Mutations in a minibinder against a Rhizobium MIP18 family-like domain-containing protein

The target was a MIP18 family-like domain-containing protein from Rhizobium.

Target sequence: MTTPQPITDSVVLLALRTIHDPEIGTDIVELGLIYQVEIQPDAAVRIVMTTTTRACPASAFIADAVRERLGTIPGIGRITVDLVYEPPWSPDMIGRLVA

Starting binder sequence: SRRLERELRRLAREFAREMKSERAEIFRRIVEPLLAKGRFRLLERIGRKFFRRMERNSGRNFRYYRREFLRIVRRLLR

The predicted pose of the binder on its target:
């Protein structure tokens, strides 16, 4: 028996679009901060993401906001958020599709 | 037009110089590739949110920069 709403890339990304970068104001998906979304058959989700600078004082809060927001998705499993800085974010990443 | 693009680059530089903040410098760096790629609709959306965030966070009014930025981008969209 499955849930009526499977956990998909689209569901996860839609949720992430509600989180706005505190520096720039644009949502973290559009700004290109989400490098990867991994979803397992058991609905465990891993997010690989970055911030606009290494010294961003809100980086821990953004990662916490991601965990909190995804945690509200019905049926979601374990949530892992990996905050990385390689490759470093650049403005060329804005508007790119998430792999 | 190339004139409007030059005006927008100049506006973003002047704003970053006036603010002397990393946040404003990051925004200036965003303007260039979006202009070069002709992503004007995206540039309008980002600029609108950026200036509103700047005003909210600082309590300062940036009406001149916000209005001029959006005026120029909207003309590029035509």
């Amino acid at each position: 028996m499955t849930t009526p709403q499977p956990i998909t890339d689209s569901v996860v990304l839609l949720a992430l679009r509600t989180i706005h970068d505190p520096e720039i104001g644009t949502d973290i998906v559009e700004l290109g901060l989400i490098y990867q979304v991994e979803i397992q058959p058991d609905a465990a989700v891993r997010i690989v993401m970055t911030t606009t600078t290494r010294a961003c004082p809100a980086s821990a809060f953004i990662a916490d906001a991601v965990r909190e927001r995804l945690g509200t998705i019905p049926g979601i499993g374990r949530i892992t958020v990996d905050l990385v800085y390689e490759p470093p974010w650049s403005p060329d990443m804005i508007g790119r599709l998430v792999a | 037009s190339r004139r409007l693009e030059r005006e927008l680059r100049r506006l973003a530089r002047e704003f970053a110089r006036e603010m002397k903040s990393e946040r404003a410098e990051i925004f200036r760096r965003i303007v260039e590739p979006l202009l070069a790629k002709g992503r004007f609709r995206l540039l309008e959306r980002i600029g609108r949110k950026f200036f509103r965030r700047m005003e909210r966070n600082s309590g300062r009014n940036f009406r001149y920069y916000r209005r001029e930025f959006l005026r120029i981008v909207r003309r590029l969209l035509r």

Structures and binding changes alike came from a model's predictions of each variant's interface, not from measurements.

Step 1 introduced R29M in the binder's helix 2, and the variant was expected to be a weaker binder than the starting design, which remained the parent. Methionine lay against target P91 as arginine had, and binder I30 now reached that proline too, so the contacts did not explain the decline.

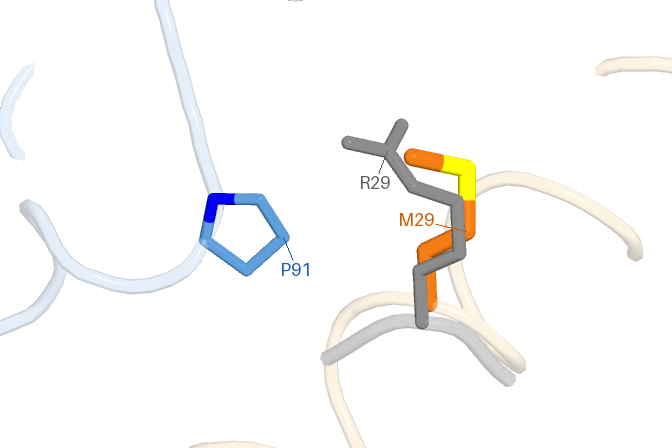
R29M beside target P91, with the old side chain in gray, the new one in orange and the target in blue. In every panel, a dashed line is a polar contact in that particular model; the description keeps to bonds found in a majority of the models.

In step 2, F50H in helix 3 gave what was expected to be a much weaker binder. The phenylalanine had rested on target I24, whereas the histidine variant could not be placed on the target with confidence. A smaller, more polar ring was probably a poor partner for the hydrophobic isoleucine. F50 stayed.

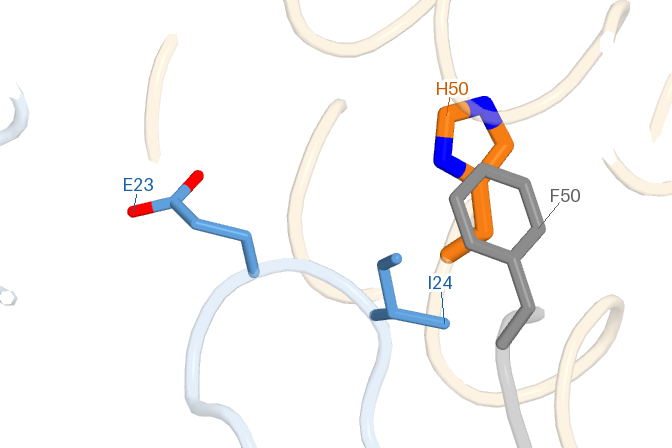
F50H with target E23 and I24.

With R23S in helix 2, step 3 was expected to yield a stronger binder, and this became the parent. Arginine had lain against target E23, forming a salt bridge and a hydrogen bond to its backbone, while serine only grazed target E23 and I24. However, binder R53 gained contact with both residues, and binder N57 formed a hydrogen bond to the backbone of target P22. The small side chain may have let helix 3 settle against this loop, outweighing the lost salt bridge.

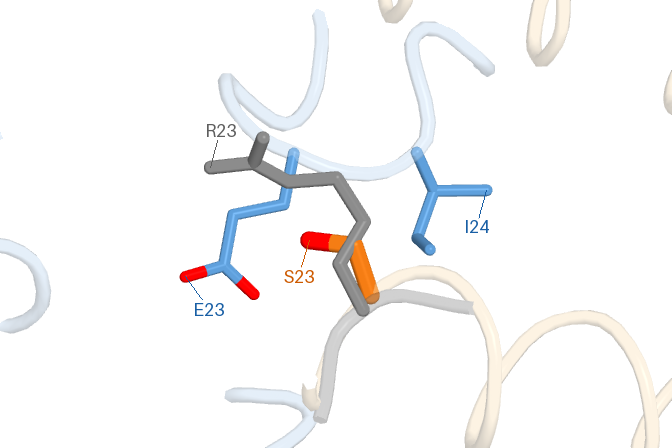
R23S with target E23 and I24.

Step 4 tried I30F in helix 2, and a much weaker binder was expected. Isoleucine had fitted against target W89 and I94, but with phenylalanine no reliable binding arrangement emerged. Both side chains are hydrophobic, so the ring's bulk or shape was the likely problem. The mutation was dropped.

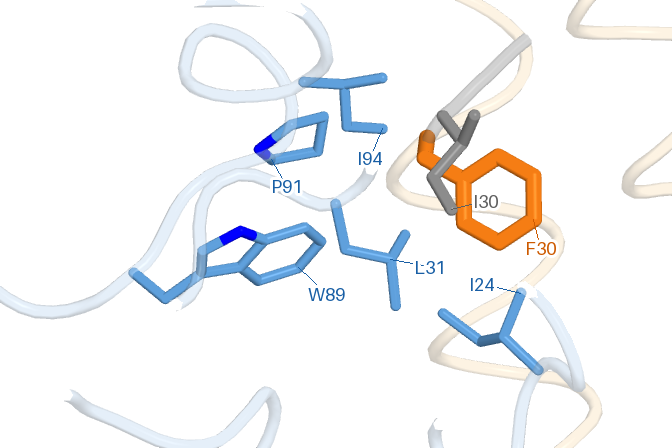
I30F among target I24, L31, W89, P91 and I94.

At the same position, I30P in step 5 was also expected to make a much weaker binder and was discarded. The isoleucine's contacts with target W89 and I94 again gave way to an uncertain complex. Proline offers less hydrophobic reach and can distort a helix. Together, the two mutations suggested a need for a close aliphatic fit.

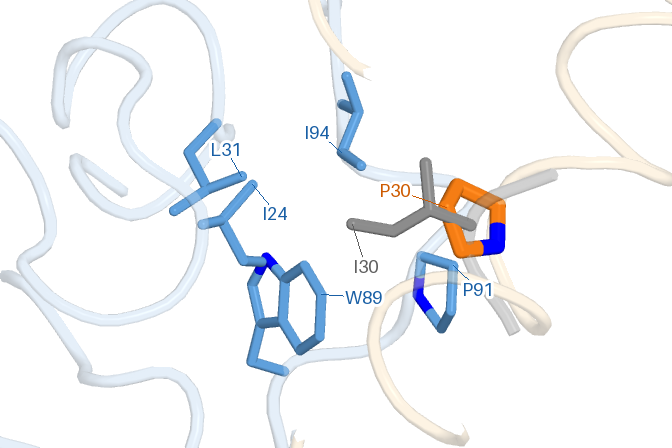
I30P among target I24, L31, W89, P91 and I94.

The step 6 variant, R45Y in helix 3, was expected to be a much weaker binder than the parent. Arginine had formed a salt bridge with target E30, and with tyrosine the binder had no dependable position on the target. Losing the positive charge opposite this glutamate was a plausible cause. R45 was retained.

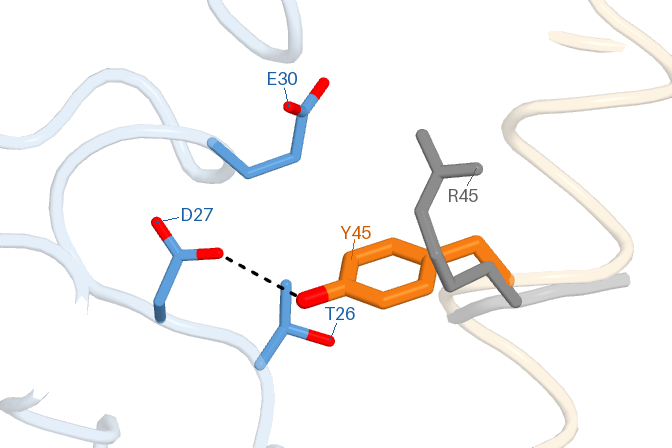
R45Y with target T26, D27 and E30.

Step 7 placed I26N in helix 2, with a much weaker binder as the expected result. Isoleucine had sat against target I24 and W89, while the asparagine variant gave no convincing complex. A polar amide probably suited these nonpolar surfaces poorly, and the parent was unchanged.

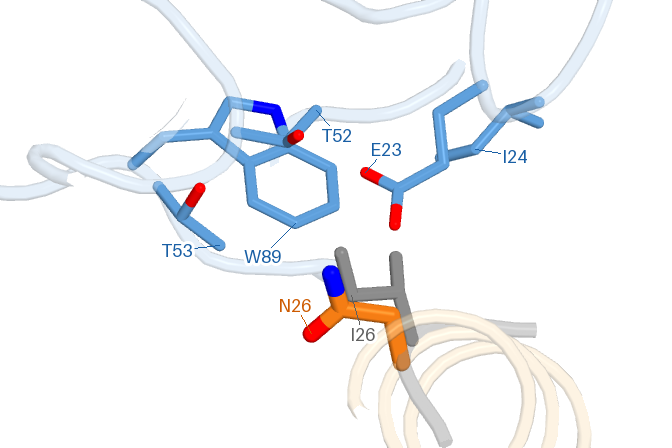
I26N with target E23, I24, T52, T53 and W89.

L42R in helix 3, made in step 8, was expected to give a stronger binder and was carried forward alongside R23S. Leucine had touched target E30 and I94. Arginine kept the I94 contact and formed a salt bridge with E30, while binder I26 gained contact with target T52. Arginine seemed to suit this mixed site, offering an aliphatic stem to the isoleucine and a charged tip to the glutamate.

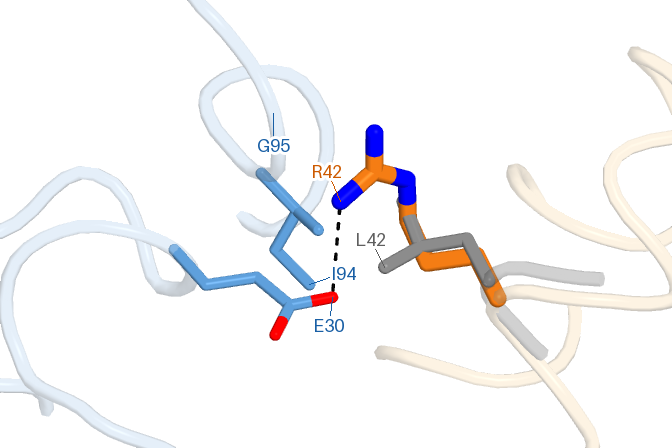
L42R with target E30, I94 and G95.

Step 9 changed that residue again, and R42N was expected to be a weaker binder than the new parent. Asparagine still touched target I94 but lacked the salt bridge to target E30. Some contacts appeared elsewhere, including a hydrogen bond from binder R39 to the backbone of target I94, but binder I26, R29 and R53 lost their contacts with target W89, P91 and E23, respectively. The missing charge and these shifts may both have contributed. R42 was kept.

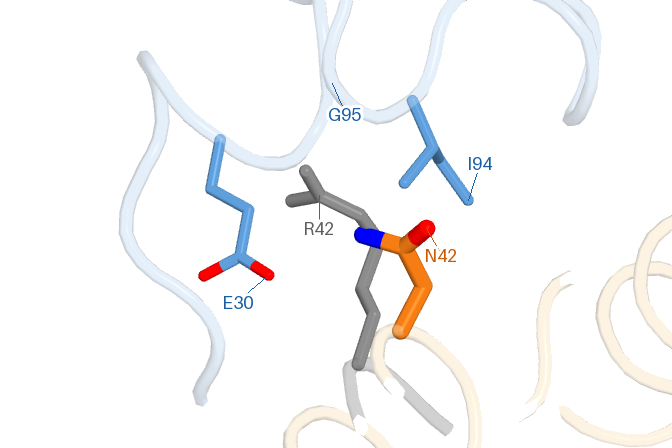
R42N with target E30, I94 and G95.

A much weaker binder was expected from step 10, N57F in helix 3. Asparagine had donated a hydrogen bond to the backbone of target P22, which a phenylalanine side chain cannot do, and the ring found no lasting contact. Binder R53 also came away from target E23 and I24, and a hydrogen bond between the backbones of binder F50 and target I24 disappeared. N57, which stayed, apparently helped hold the helix along this loop.

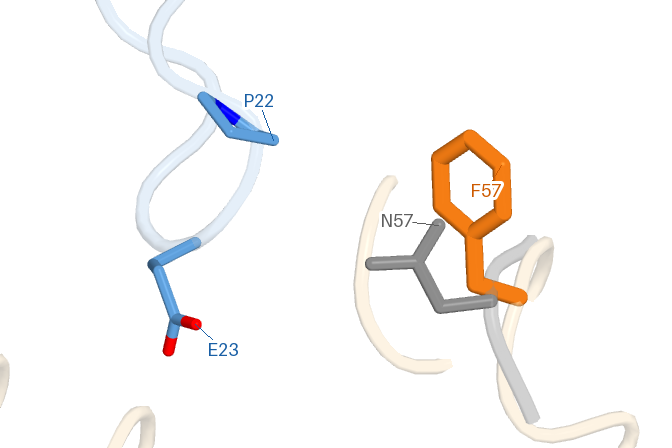
N57F with target P22 and E23.

Step 11 made K49L in helix 3, which was expected to be a much weaker binder and was set aside. Leucine lay against target G25 just as lysine had, but the backbone hydrogen bond between binder F50 and target I24 was lost. The shorter, branched side chain may have altered how the helix sat, although the contacts only partly explained so large a drop.

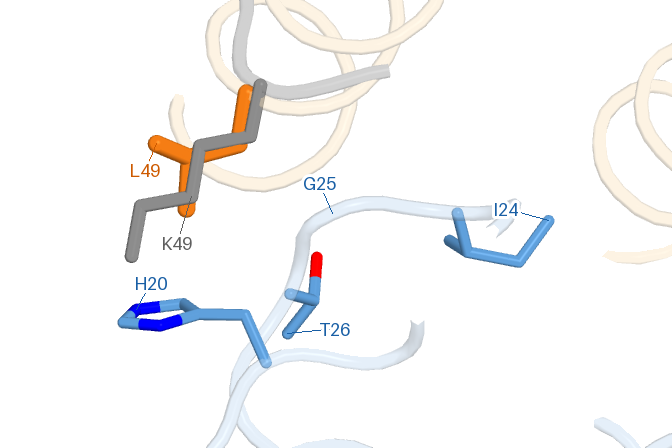
K49L with target H20, I24, G25 and T26.

For E22Y in helix 2, tried in step 12, the expectation was a much weaker binder. Tyrosine preserved the glutamate's contact with target T53 and added a hydrogen bond to the backbone of target T52, but binder I26 lost its own contact with T53. The ring may have crowded its neighbor, or the negative charge may have mattered in a way the contacts did not show. The parent kept E22.

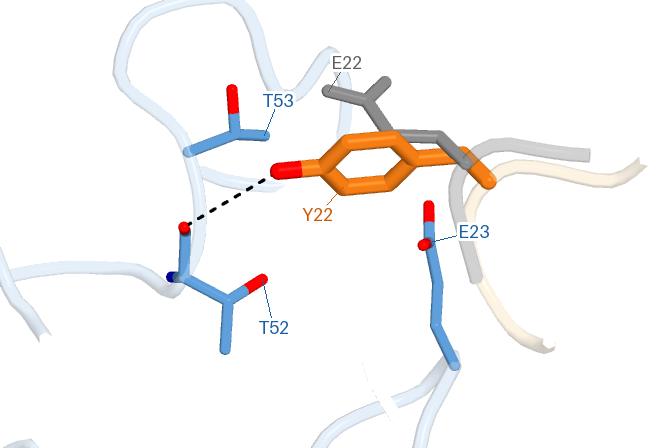
E22Y with target E23, T52 and T53.

Step 13 repeated I26N, now on the parent carrying R42, and the variant was again expected to be a much weaker binder. Isoleucine's contacts with target I24, T52, T53 and W89 were replaced by a hydrogen bond to target E23. Binder I30 gained contact with target I24 as binder R53 lost it, and binder R42 added packing against target E30. These changes apparently could not make up for the lost hydrophobic cover, so I26 stayed.

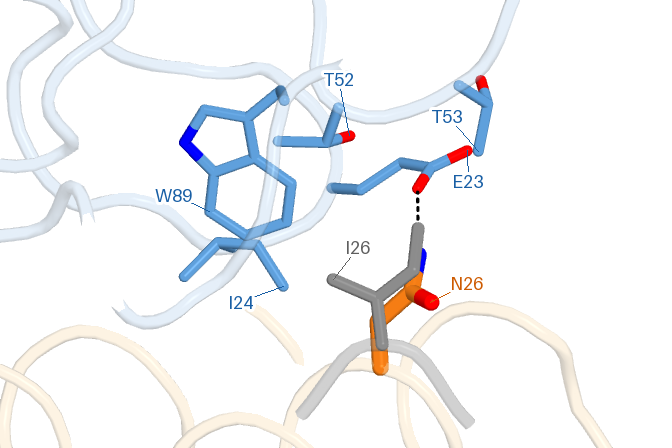
I26N with target E23, I24, T52, T53 and W89.

In step 14, P33T in helix 2 was expected to produce a stronger binder, which became the parent. Proline had touched only target P91, whereas threonine also reached target D92. Binder K37 gained a hydrogen bond to the backbone of that aspartate, and binder S23 settled against target E23. Removing a proline may have relaxed the helix into a better fit, though this could not be separated from the effect of threonine itself.

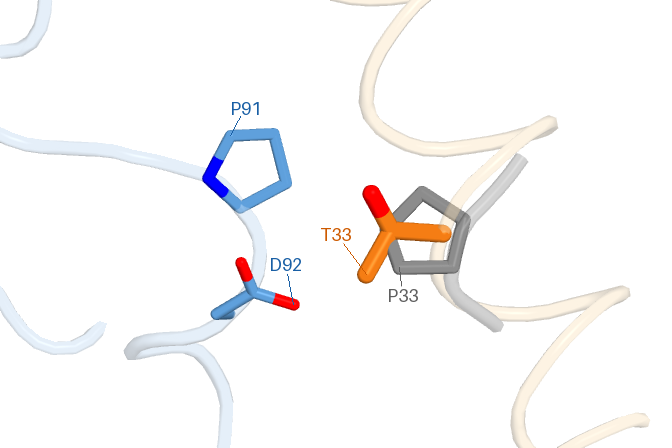
P33T with target P91 and D92.

R53Q in helix 3, the step 15 mutation, was expected to leave the binder about as strong as the parent. Glutamine kept arginine's contacts with target P22, E23 and G25, and added contact with target I24 and a hydrogen bond to the P22 backbone. The extra contacts brought no predicted gain, and a positive charge seemed dispensable here. R53 remained.

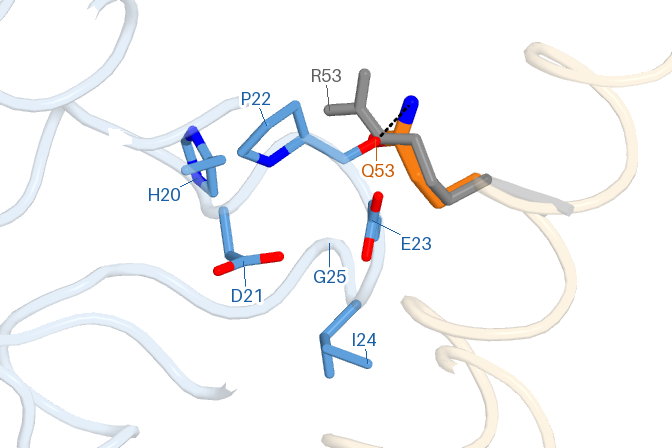
R53Q along target H20, D21, P22, E23, I24 and G25.

Step 16 introduced R29Q in helix 2, and the variant was expected to be neither a stronger nor a weaker binder. Glutamine only brushed target P91, where arginine had rested, and binder I26 lost contact with target T52. Since methionine had kept the P91 contact and fared worse on an earlier parent, polarity may have mattered more here than packing. The mutation was not adopted.

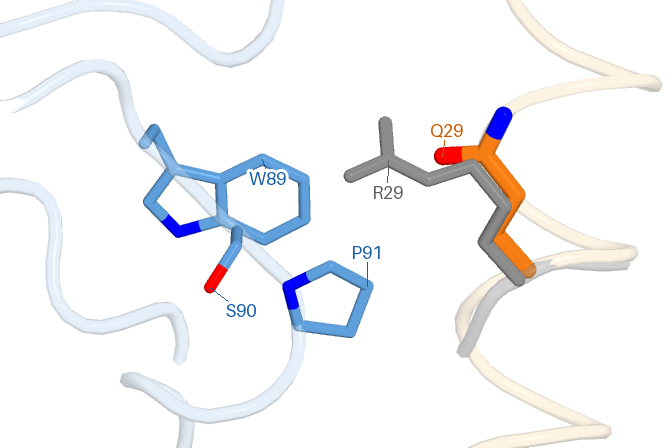
R29Q with target W89, S90 and P91.

The best design was that of step 14, combining R23S, L42R and P33T. It was expected to be a much stronger binder than the starting design, and its interface was predicted with confidence.

Final binder sequence: SRRLERELRRLAREFAREMKSESAEIFRRIVETLLAKGRFRRLERIGRKFFRRMERNSGRNFRYYRREFLRIVRRLLR

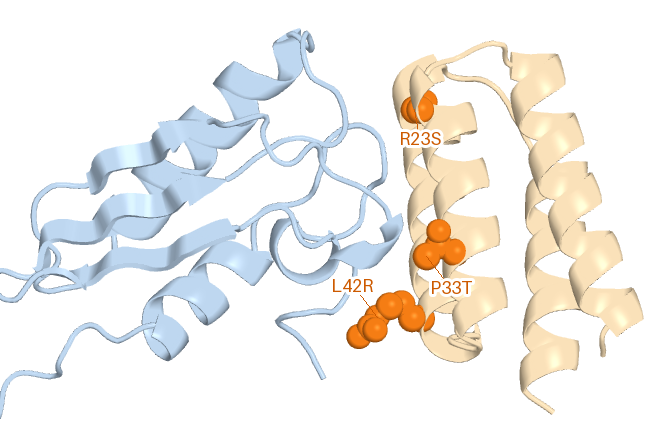
The final complex, with the target in pale blue, the binder in pale orange and the side chains of binder S23, T33 and R42 as orange spheres.

Overall, the predictions favored a hydrophobic center, with binder I26, I30, I46 and F50 covering the surface around target I24, W89 and I94, although I46 was never varied. At the edge they favored positive side chains opposite acidic ones: binder R42 and R45 paired with target E30, and the untested binder K37 with target D92. Along the target loop from P22 to G25, they preferred a small serine at binder position 23, lysine at 49 and a hydrogen-bonding asparagine at 57. Near target P91 and D92, threonine was preferred to proline at binder position 33, while positions 29 and 53 accepted either arginine or glutamine. The binder changes they disfavored were polar residues at 26 or 50, phenylalanine or proline at 30, neutral residues at 42 or 45, aromatic rings at 22 or 57, leucine at 49 and methionine at 29.